Nanobody design against a Bacteroidota ketosteroid isomerase

The starting design is a nanobody (VHH) modelled with all three CDRs against a ketosteroid isomerase from Bacteroidota, mainly along its strands and neighbouring loops. Every structure and outcome here is computed, and none is measured.

Target sequence: MRDQSTIIERLIQAAYSGFNTRNINSVLSLVHPDIHWPKAFEGGYVNGRKEVETYWTRQWSEINPIVKTLAIKELEDGRVEVLVYQLVKDLEGNVIFDDNVKHIYEIRDELLFKMVIED

Starting nanobody: QVQLVESGGGLVQAGDSLRLSCAASGRPYDRPAMAWFRQAPGKEREFVAAIVMIFGRTYYADSVRGRFTISKDNAKNTVNLRMNSLKSEDTAIYYCAAASTYSRDRVGLPEQYDYWGQGTQVTVSS

Predicted structure:
């Protein structure tokens, strides 16, 4: 039986790889059908794979975000805290955000179910 | 080119609350960092608070932490400063500022900010 922390790490890394390479089908396969995802520059949330697909596709047409996992920690309540370096450029290559953030995940059925951004 | 217009200044009594608003043109990623600065007569412009427009991380000067709250309203393209428990030393012209790039190490520095509003006067009488 694979270690649960290894499964979680592979899920997170695969999701960020798909996001960074703009592979929408790859990353959508790693999120729960009822995913709850924050809209980073608009505020609020999107719900479900279709809304997330629309949101990420539009985001990638306006800015170039890149996320890099620095550390992954399971919290006592079962959530997963990911320390992330986030670099965001506009489409002309200017840096508009360059800092660490925390992505806090609920994982359900080995899929990303909910994310909250904390600093 | 980002344009900034402040509103909400006025004369208030010590202990009162006041809400400043900054209307900003452009999209959040055209101005990824926004801030309030203030300048009292005979003093240099002083950092008050900043907010990162992408996800709302906030920064405060020590003199206002716990009393002032910076926030953004994406629907109205505004950045707001709620000022509670005002003191006479808070009397100043308050300026909204915006930066076309973001660097966490420079968020409190006036030279980080490329665009400035005209300012709004806040006067706190004792």
């Amino acid at each position: 039986m694979r270690d649960q922390s290894t499964i979680i790490e592979r899920l997170i890394q695969a999701a960020y790889s798909g996001f960074n390479t703009r592979n929408i089908n790859s990353v959508l396969s790693l999120v729960h059908p009822d995913i709850h995802w924050p809209k980073a520059f608009e505020g609020g949330y999107v719900n479900g794979r279709k809304e997330v697909e629309t949101y990420w596709t539009r985001q990638w047409s306006e800015i170039n975000p890149i996320v890099k996992t620095l550390a992954i920690k399971e919290l006592e309540d079962g959530r997963v805290e990911v320390l992330v370096y986030q670099l965001v450029k506009d489409l002309e290559g200017n840096v508009i955000f360059d800092d660490n953030v925390k992505h806090i995940y609920e994982i359900r059925d080995e899929l990303l179910f909910k994310m909250v951004i904390e600093d | 080119q980002v344009q900034l217009v402040e509103s909400g200044g006025g004369l208030v009594q010590a202990g009162d609350s006041l809400r400043l608003s900054c209307a900003a043109s452009g999209r959040p990623y055209d101005r990824p960092a926004m801030a309030w600065f203030r300048q009292a007569p005979g003093k240099e412009r002083e950092f008050v608070a900043a907010i990162v427009m992408i996800f709302g991380r906030t920064y405060y000067a020590d003199s206002v932490r716990g009393r002032f709250t910076i926030s953004k309203d994406n629907a109205k393209n505004t950045v707001n400063l709620r000022m509670n428990s005002l003191k006479s030393e808070d009397t100043a012209i308050y300026y909204c500022a915006a930066a076309s790039t973001y660097s966490r190490d420079r968020v409190g520095l006036p030279e980080q900010y490329d665009y400035w509003g005209q300012g709004t006067q806040v006067t706190v009488s004792s």

Numbering is sequential along each chain and follows no antibody scheme. In CDR1, Y29 lies against the target's F41, E62 and I63, and P32 against its I96. In CDR2, V52, I54 and F55 gather around target F97, while R57 forms salt bridges with target D99 and D119. From CDR3, Y102 and R104 also reach target D99, and framework N74 meets target E42. Each variant is made from the running best and compared with it.

1. Substituting P to R at position 28 and P to K at position 32, both in CDR1, is predicted to weaken binding. The prolines graze target F41 and rest on target I96, respectively, whereas the variant has no reliable pose. Long, charged side chains may suit these nonpolar surfaces poorly, but neither substitution is tested alone.

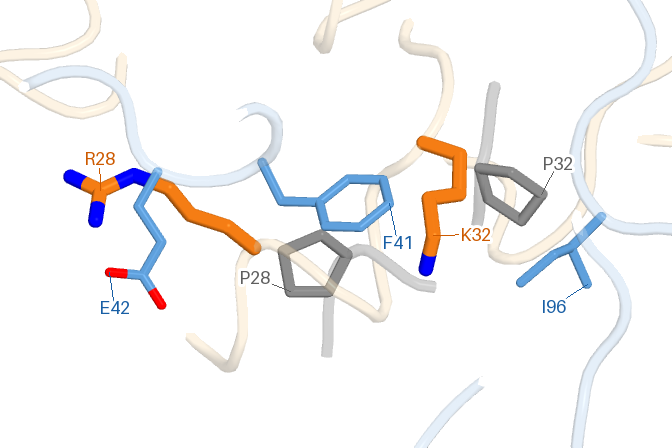
P to R at 28 and P to K at 32 near target F41, E42 and I96, with old side chains gray, new ones orange and target residues blue. Dashes in these pictures mark polar contacts in a single prediction; the text counts only contacts that most of the models share.

2. With R to T at position 57 in CDR2, the variant ranks lower. Arginine pairs with target D99 and D119 and hydrogen-bonds to the backbone of target N100. Threonine is short and neutral, so it probably cannot replace these links, though the variant's placement is uncertain.

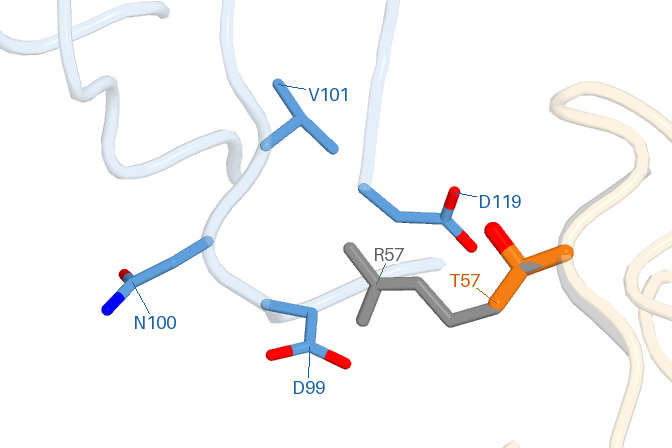
R to T at 57, laid onto the earlier design's pose, with target D99, N100, V101 and D119.

3. R to Y at position 104 in CDR3 comes out behind in the prediction. The arginine forms a salt bridge with target D99 and a hydrogen bond to the target's D98 backbone. No dependable pose emerges with tyrosine, and the missing positive charge is a plausible cause.

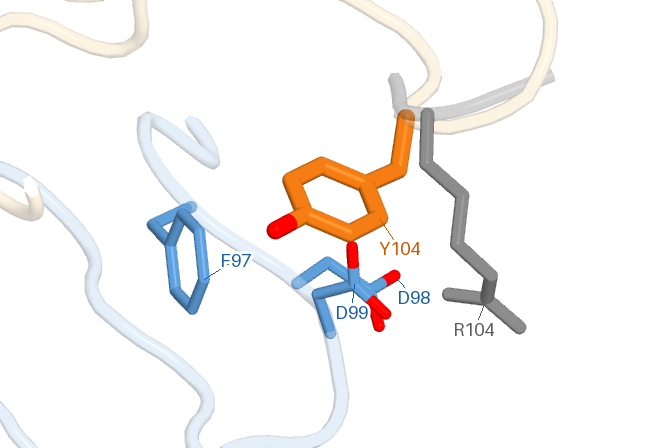
R to Y at 104, laid onto the earlier design's pose, with target F97, D98 and D99.

4. Y to H at position 102 in CDR3 is predicted to destabilize the complex. Tyrosine lies against target F97 and hydrogen-bonds to target D99. The smaller histidine may be unable to do both, but the variant is not placed firmly enough to tell.

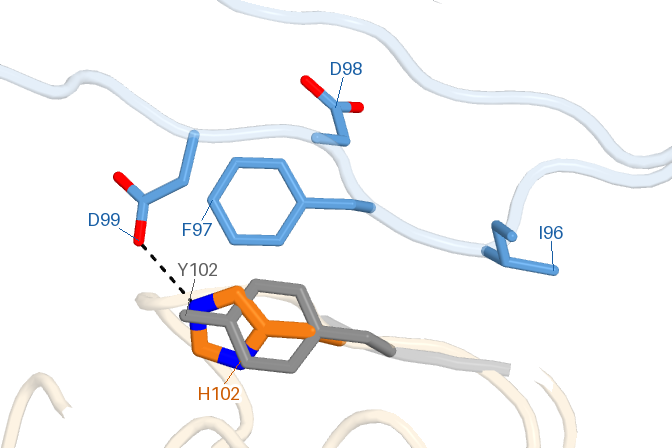
Y to H at 102 beside target I96, F97, D98 and D99.

5. P to I at position 32 in CDR1, with D to N at position 114 in CDR3, is predicted to strengthen binding, and both are carried forward. Proline touches target I96, whereas isoleucine meets target F41, a suitably nonpolar partner. Position 114 has no steady contact with either side chain. Binder P28, F55 and N74 gain contacts with target E42, D119 and G43, respectively, while R104 loses its close packing with target D99. The gain belongs to the pair, since neither substitution is isolated.

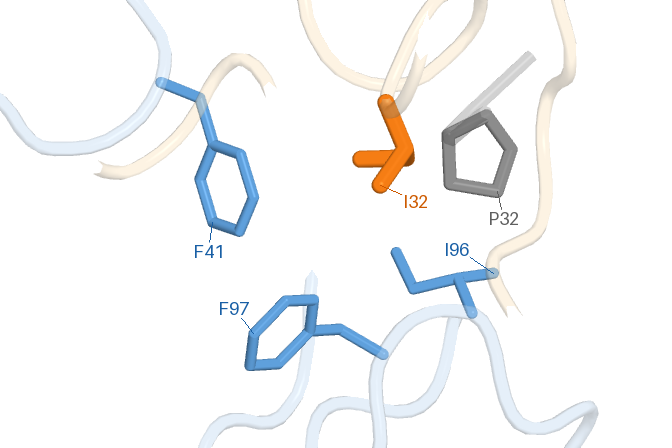
P to I at 32 with target F41, I96 and F97.

6. I to R at position 54 in CDR2, with T to V at position 101 in CDR3, ranks far lower and gives no trustworthy pose. In the running best, I54 nestles among target A40, F41 and F97, and T101 touches target I96. A charge in that hydrophobic patch is the likelier problem, although the valine may contribute.

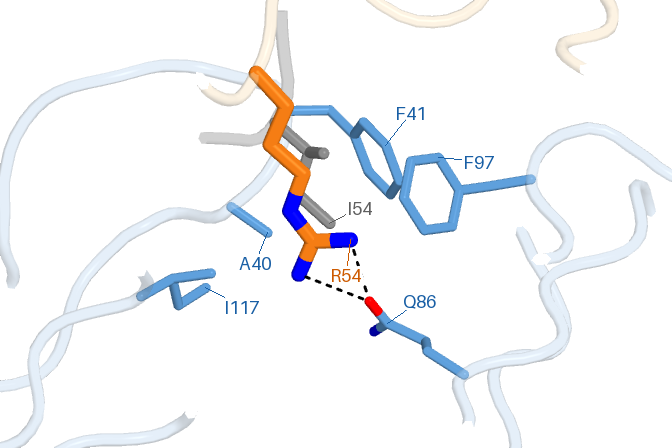
I to R at 54 among target A40, F41, Q86, F97 and I117.

7. R to Q at position 57 is predicted to weaken binding. Glutamine still touches target D119, but the salt bridges to it and to target D99 are gone. This suggests that a long, polar side chain is not enough without the charge.

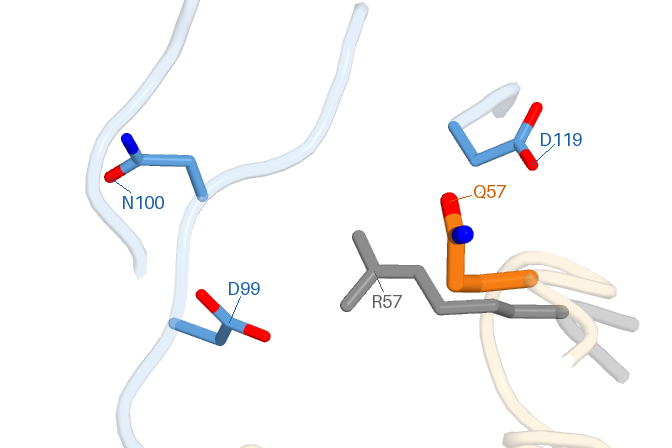
R to Q at 57 facing target D99, N100 and D119.

8. F to N at position 55 in CDR2 comes out ahead in the prediction and joins the running best. Phenylalanine contacts target F97, V101 and D119. Asparagine gives up F97, keeps the others, and hydrogen-bonds to the backbone of target N100, while its own backbone bonds to that of target D119. A small polar residue seems to suit this exposed backbone better than a ring.

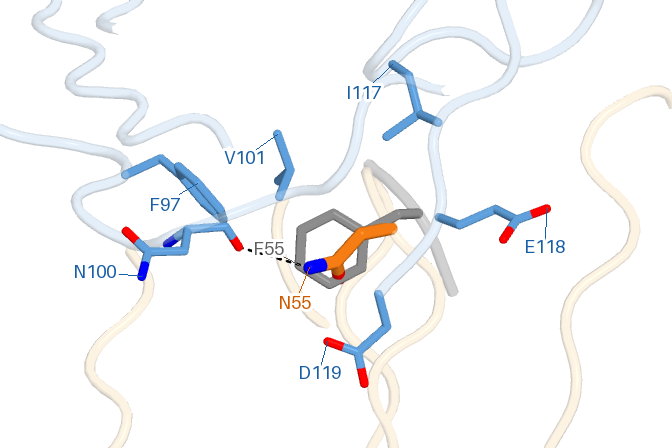
F to N at 55 with target F97, N100, V101, I117, E118 and D119.

9. Combining R to P at position 57 with Y to F at position 102 is predicted to destabilize the complex greatly, and the pose becomes uncertain. Proline removes the charge that pairs with target D99 and D119, and phenylalanine lacks the hydroxyl available to bond with D99. Both could matter, and this variant cannot separate them.

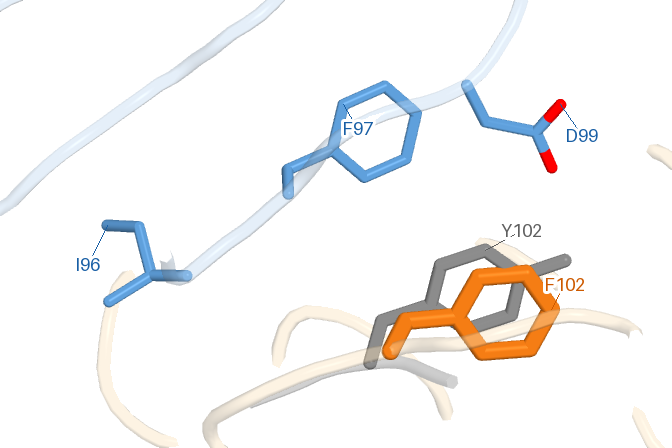
Y to F at 102 with target I96, F97 and D99.

10. R to T at position 57, now alongside binder N55, ranks lower. Threonine only brushes target D119, leaving the salt bridges and the bond to target N100 unmade. N55 gains contact with target E118 but loses its hydrogen bonds to the target's N100 and D119 backbone, so arginine may also steady its neighbour.

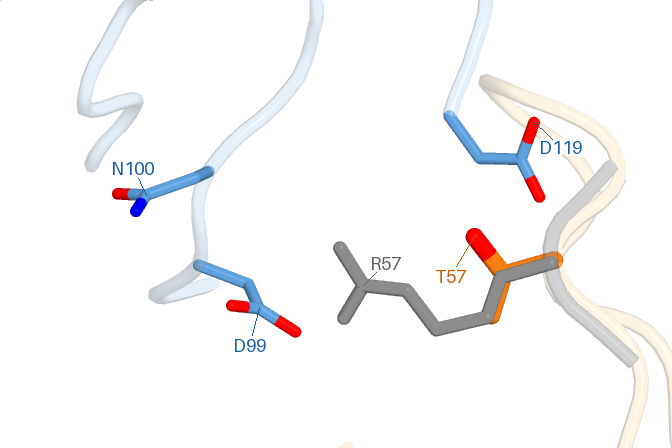
R to T at 57 near target D99, N100 and D119.

11. N to H at position 55 comes out behind in the prediction. Histidine stays against target V101 and D119 and hydrogen-bonds to target D99, but lacks asparagine's bonds to the target backbone. As with phenylalanine, a ring appears to fit less well here, even a polar one.

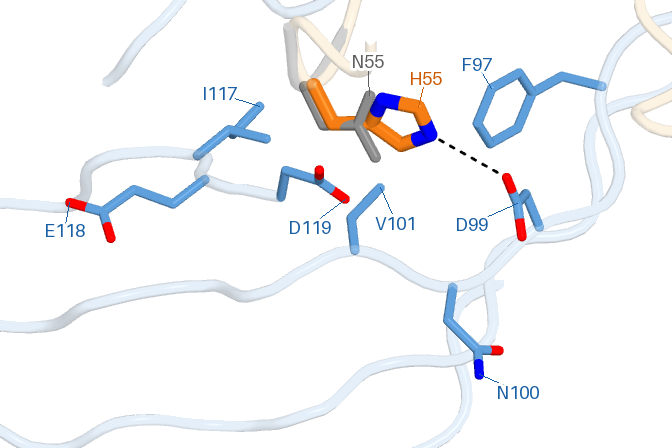
N to H at 55 with target F97, D99, N100, V101, I117, E118 and D119.

12. M to W at position 53 in CDR2 is predicted to stabilize the complex and is carried forward. Methionine grazes target A40, and tryptophan only grazes target A40 and F41, so direct contact explains little. Binder R31 gains a hydrogen bond to the target's F41 backbone and N55 reaches target E118, while P28 leaves F41. The larger ring may act by repositioning the loops.

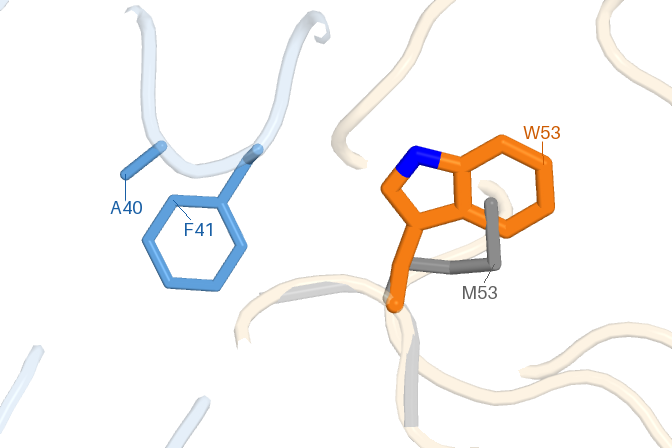
M to W at 53 beside target A40 and F41.

13. R to P at position 57, this time alone, ranks far lower. Proline touches target D119 but makes neither the salt bridges nor the bond to target N100. Binder N55 also loses target E118, and binder T101 loses target I96. Besides removing the charge, proline may distort CDR2.

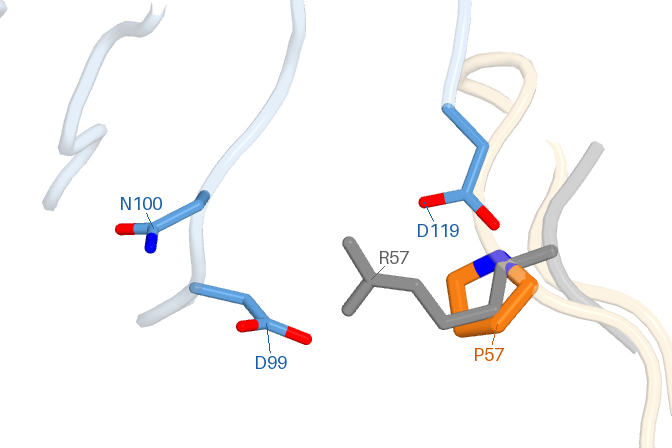
R to P at 57 near target D99, N100 and D119.

14. Y to V at position 29 in CDR1 is predicted to weaken binding sharply. Tyrosine spans target F41, E62 and I63, whereas valine loses F41 and scarcely reaches the others. Binder P28 regains target F41, but N55 loses target E118 and D119. Valine is probably too small to fill this site.

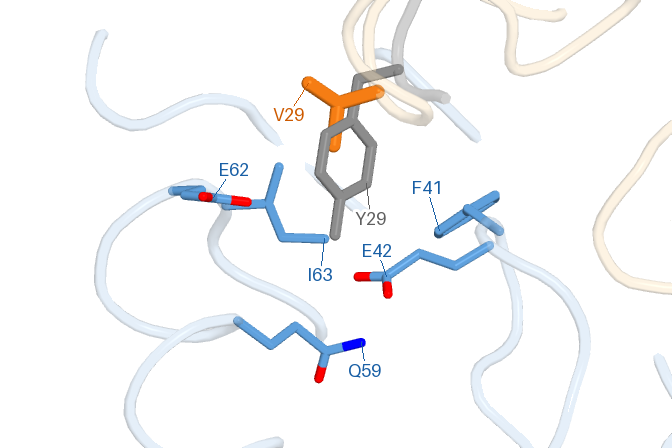
Y to V at 29 with target F41, E42, Q59, E62 and I63.

15. G to S at position 108 in CDR3 ranks about level, and the running best stays. Neither residue has a steady target contact. Binder R57 loses its hydrogen bond to the target's N100 backbone, with no evident cost.

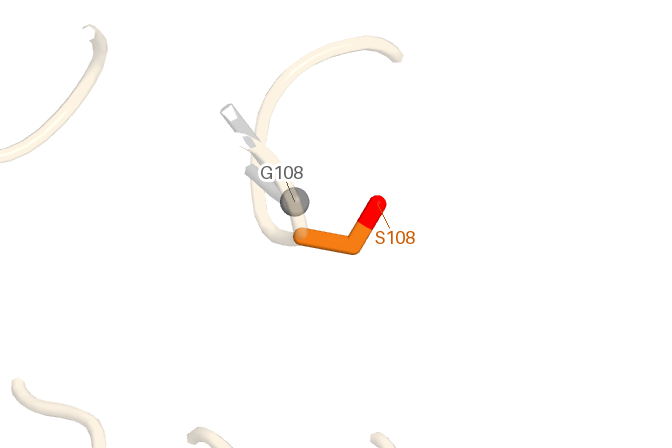
G to S at 108, with no target residue close enough to draw.

16. S to T at position 100 in CDR3 leaves predicted binding essentially unchanged and is not kept. Both residues just skim target I96, so the added methyl group has little to meet. Binder P28 gains target F41, while N55 loses target E118.

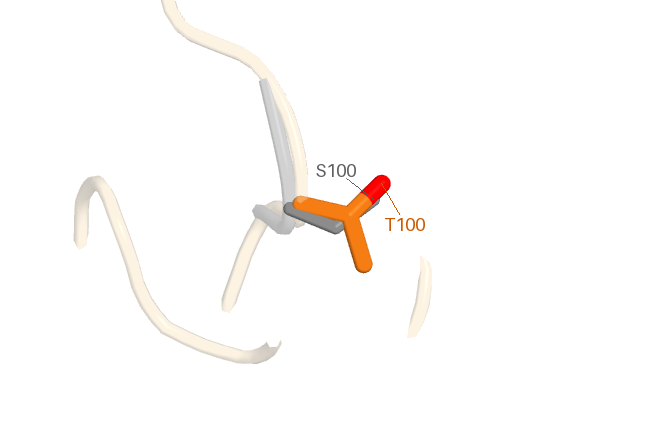
S to T at 100, with no target residue near enough to show.

17. T to H at position 101 in CDR3 comes out about even in the prediction, so threonine stays. Either side chain rests against target I96, which suggests some tolerance for size here.

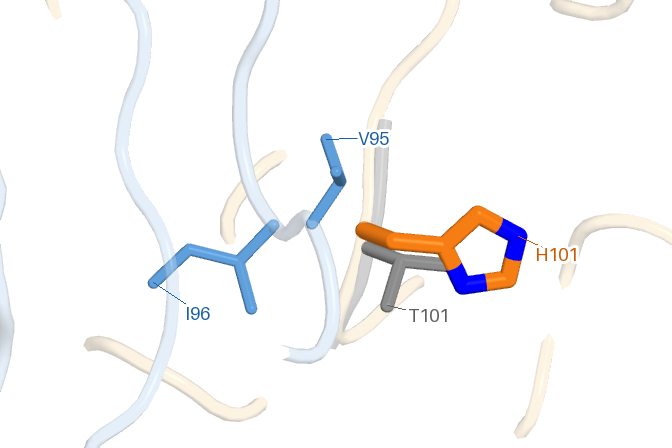
T to H at 101 beside target V95 and I96.

The overall best is variant 12, which carries I32, W53, N55 and N114. It ranks far higher than the start, though confidence in its predicted interface is only moderate. In this final model, N55 lies against target V101, E118 and D119 without the hydrogen bonds seen earlier, so those bonds are a tentative explanation for its benefit.

Final nanobody: QVQLVESGGGLVQAGDSLRLSCAASGRPYDRIAMAWFRQAPGKEREFVAAIVWINGRTYYADSVRGRFTISKDNAKNTVNLRMNSLKSEDTAIYYCAAASTYSRDRVGLPEQYNYWGQGTQVTVSS

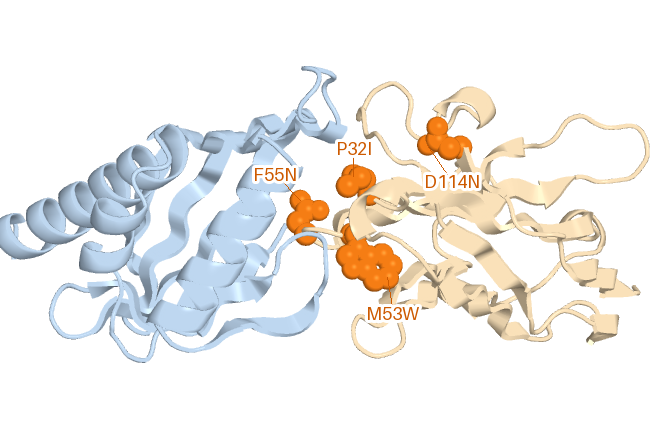
The whole final complex, with the target pale blue, the binder pale orange and side chains that differ from the start as orange spheres.

The predictions favor a binder that covers the target's hydrophobic patch around F41 and F97 while offering positive charge to its D99 and D119. Arginine at binder position 57 has the strongest support, since threonine, glutamine and proline all rank lower. Arginine at 104 and tyrosine at 102 complete the hold on target D99. On the hydrophobic side, the predictions favor the large ring of binder Y29, with nonpolar residues at 32 and 54, although those two positions are only varied alongside others. They prefer asparagine at 55 and tryptophan at 53, the latter perhaps for indirect reasons. The substitutions at binder positions 100, 101 and 108 make little difference. Avoid removing the arginines, shrinking either tyrosine or placing a ring at 55 and, more tentatively, adding charge against the hydrophobic patch.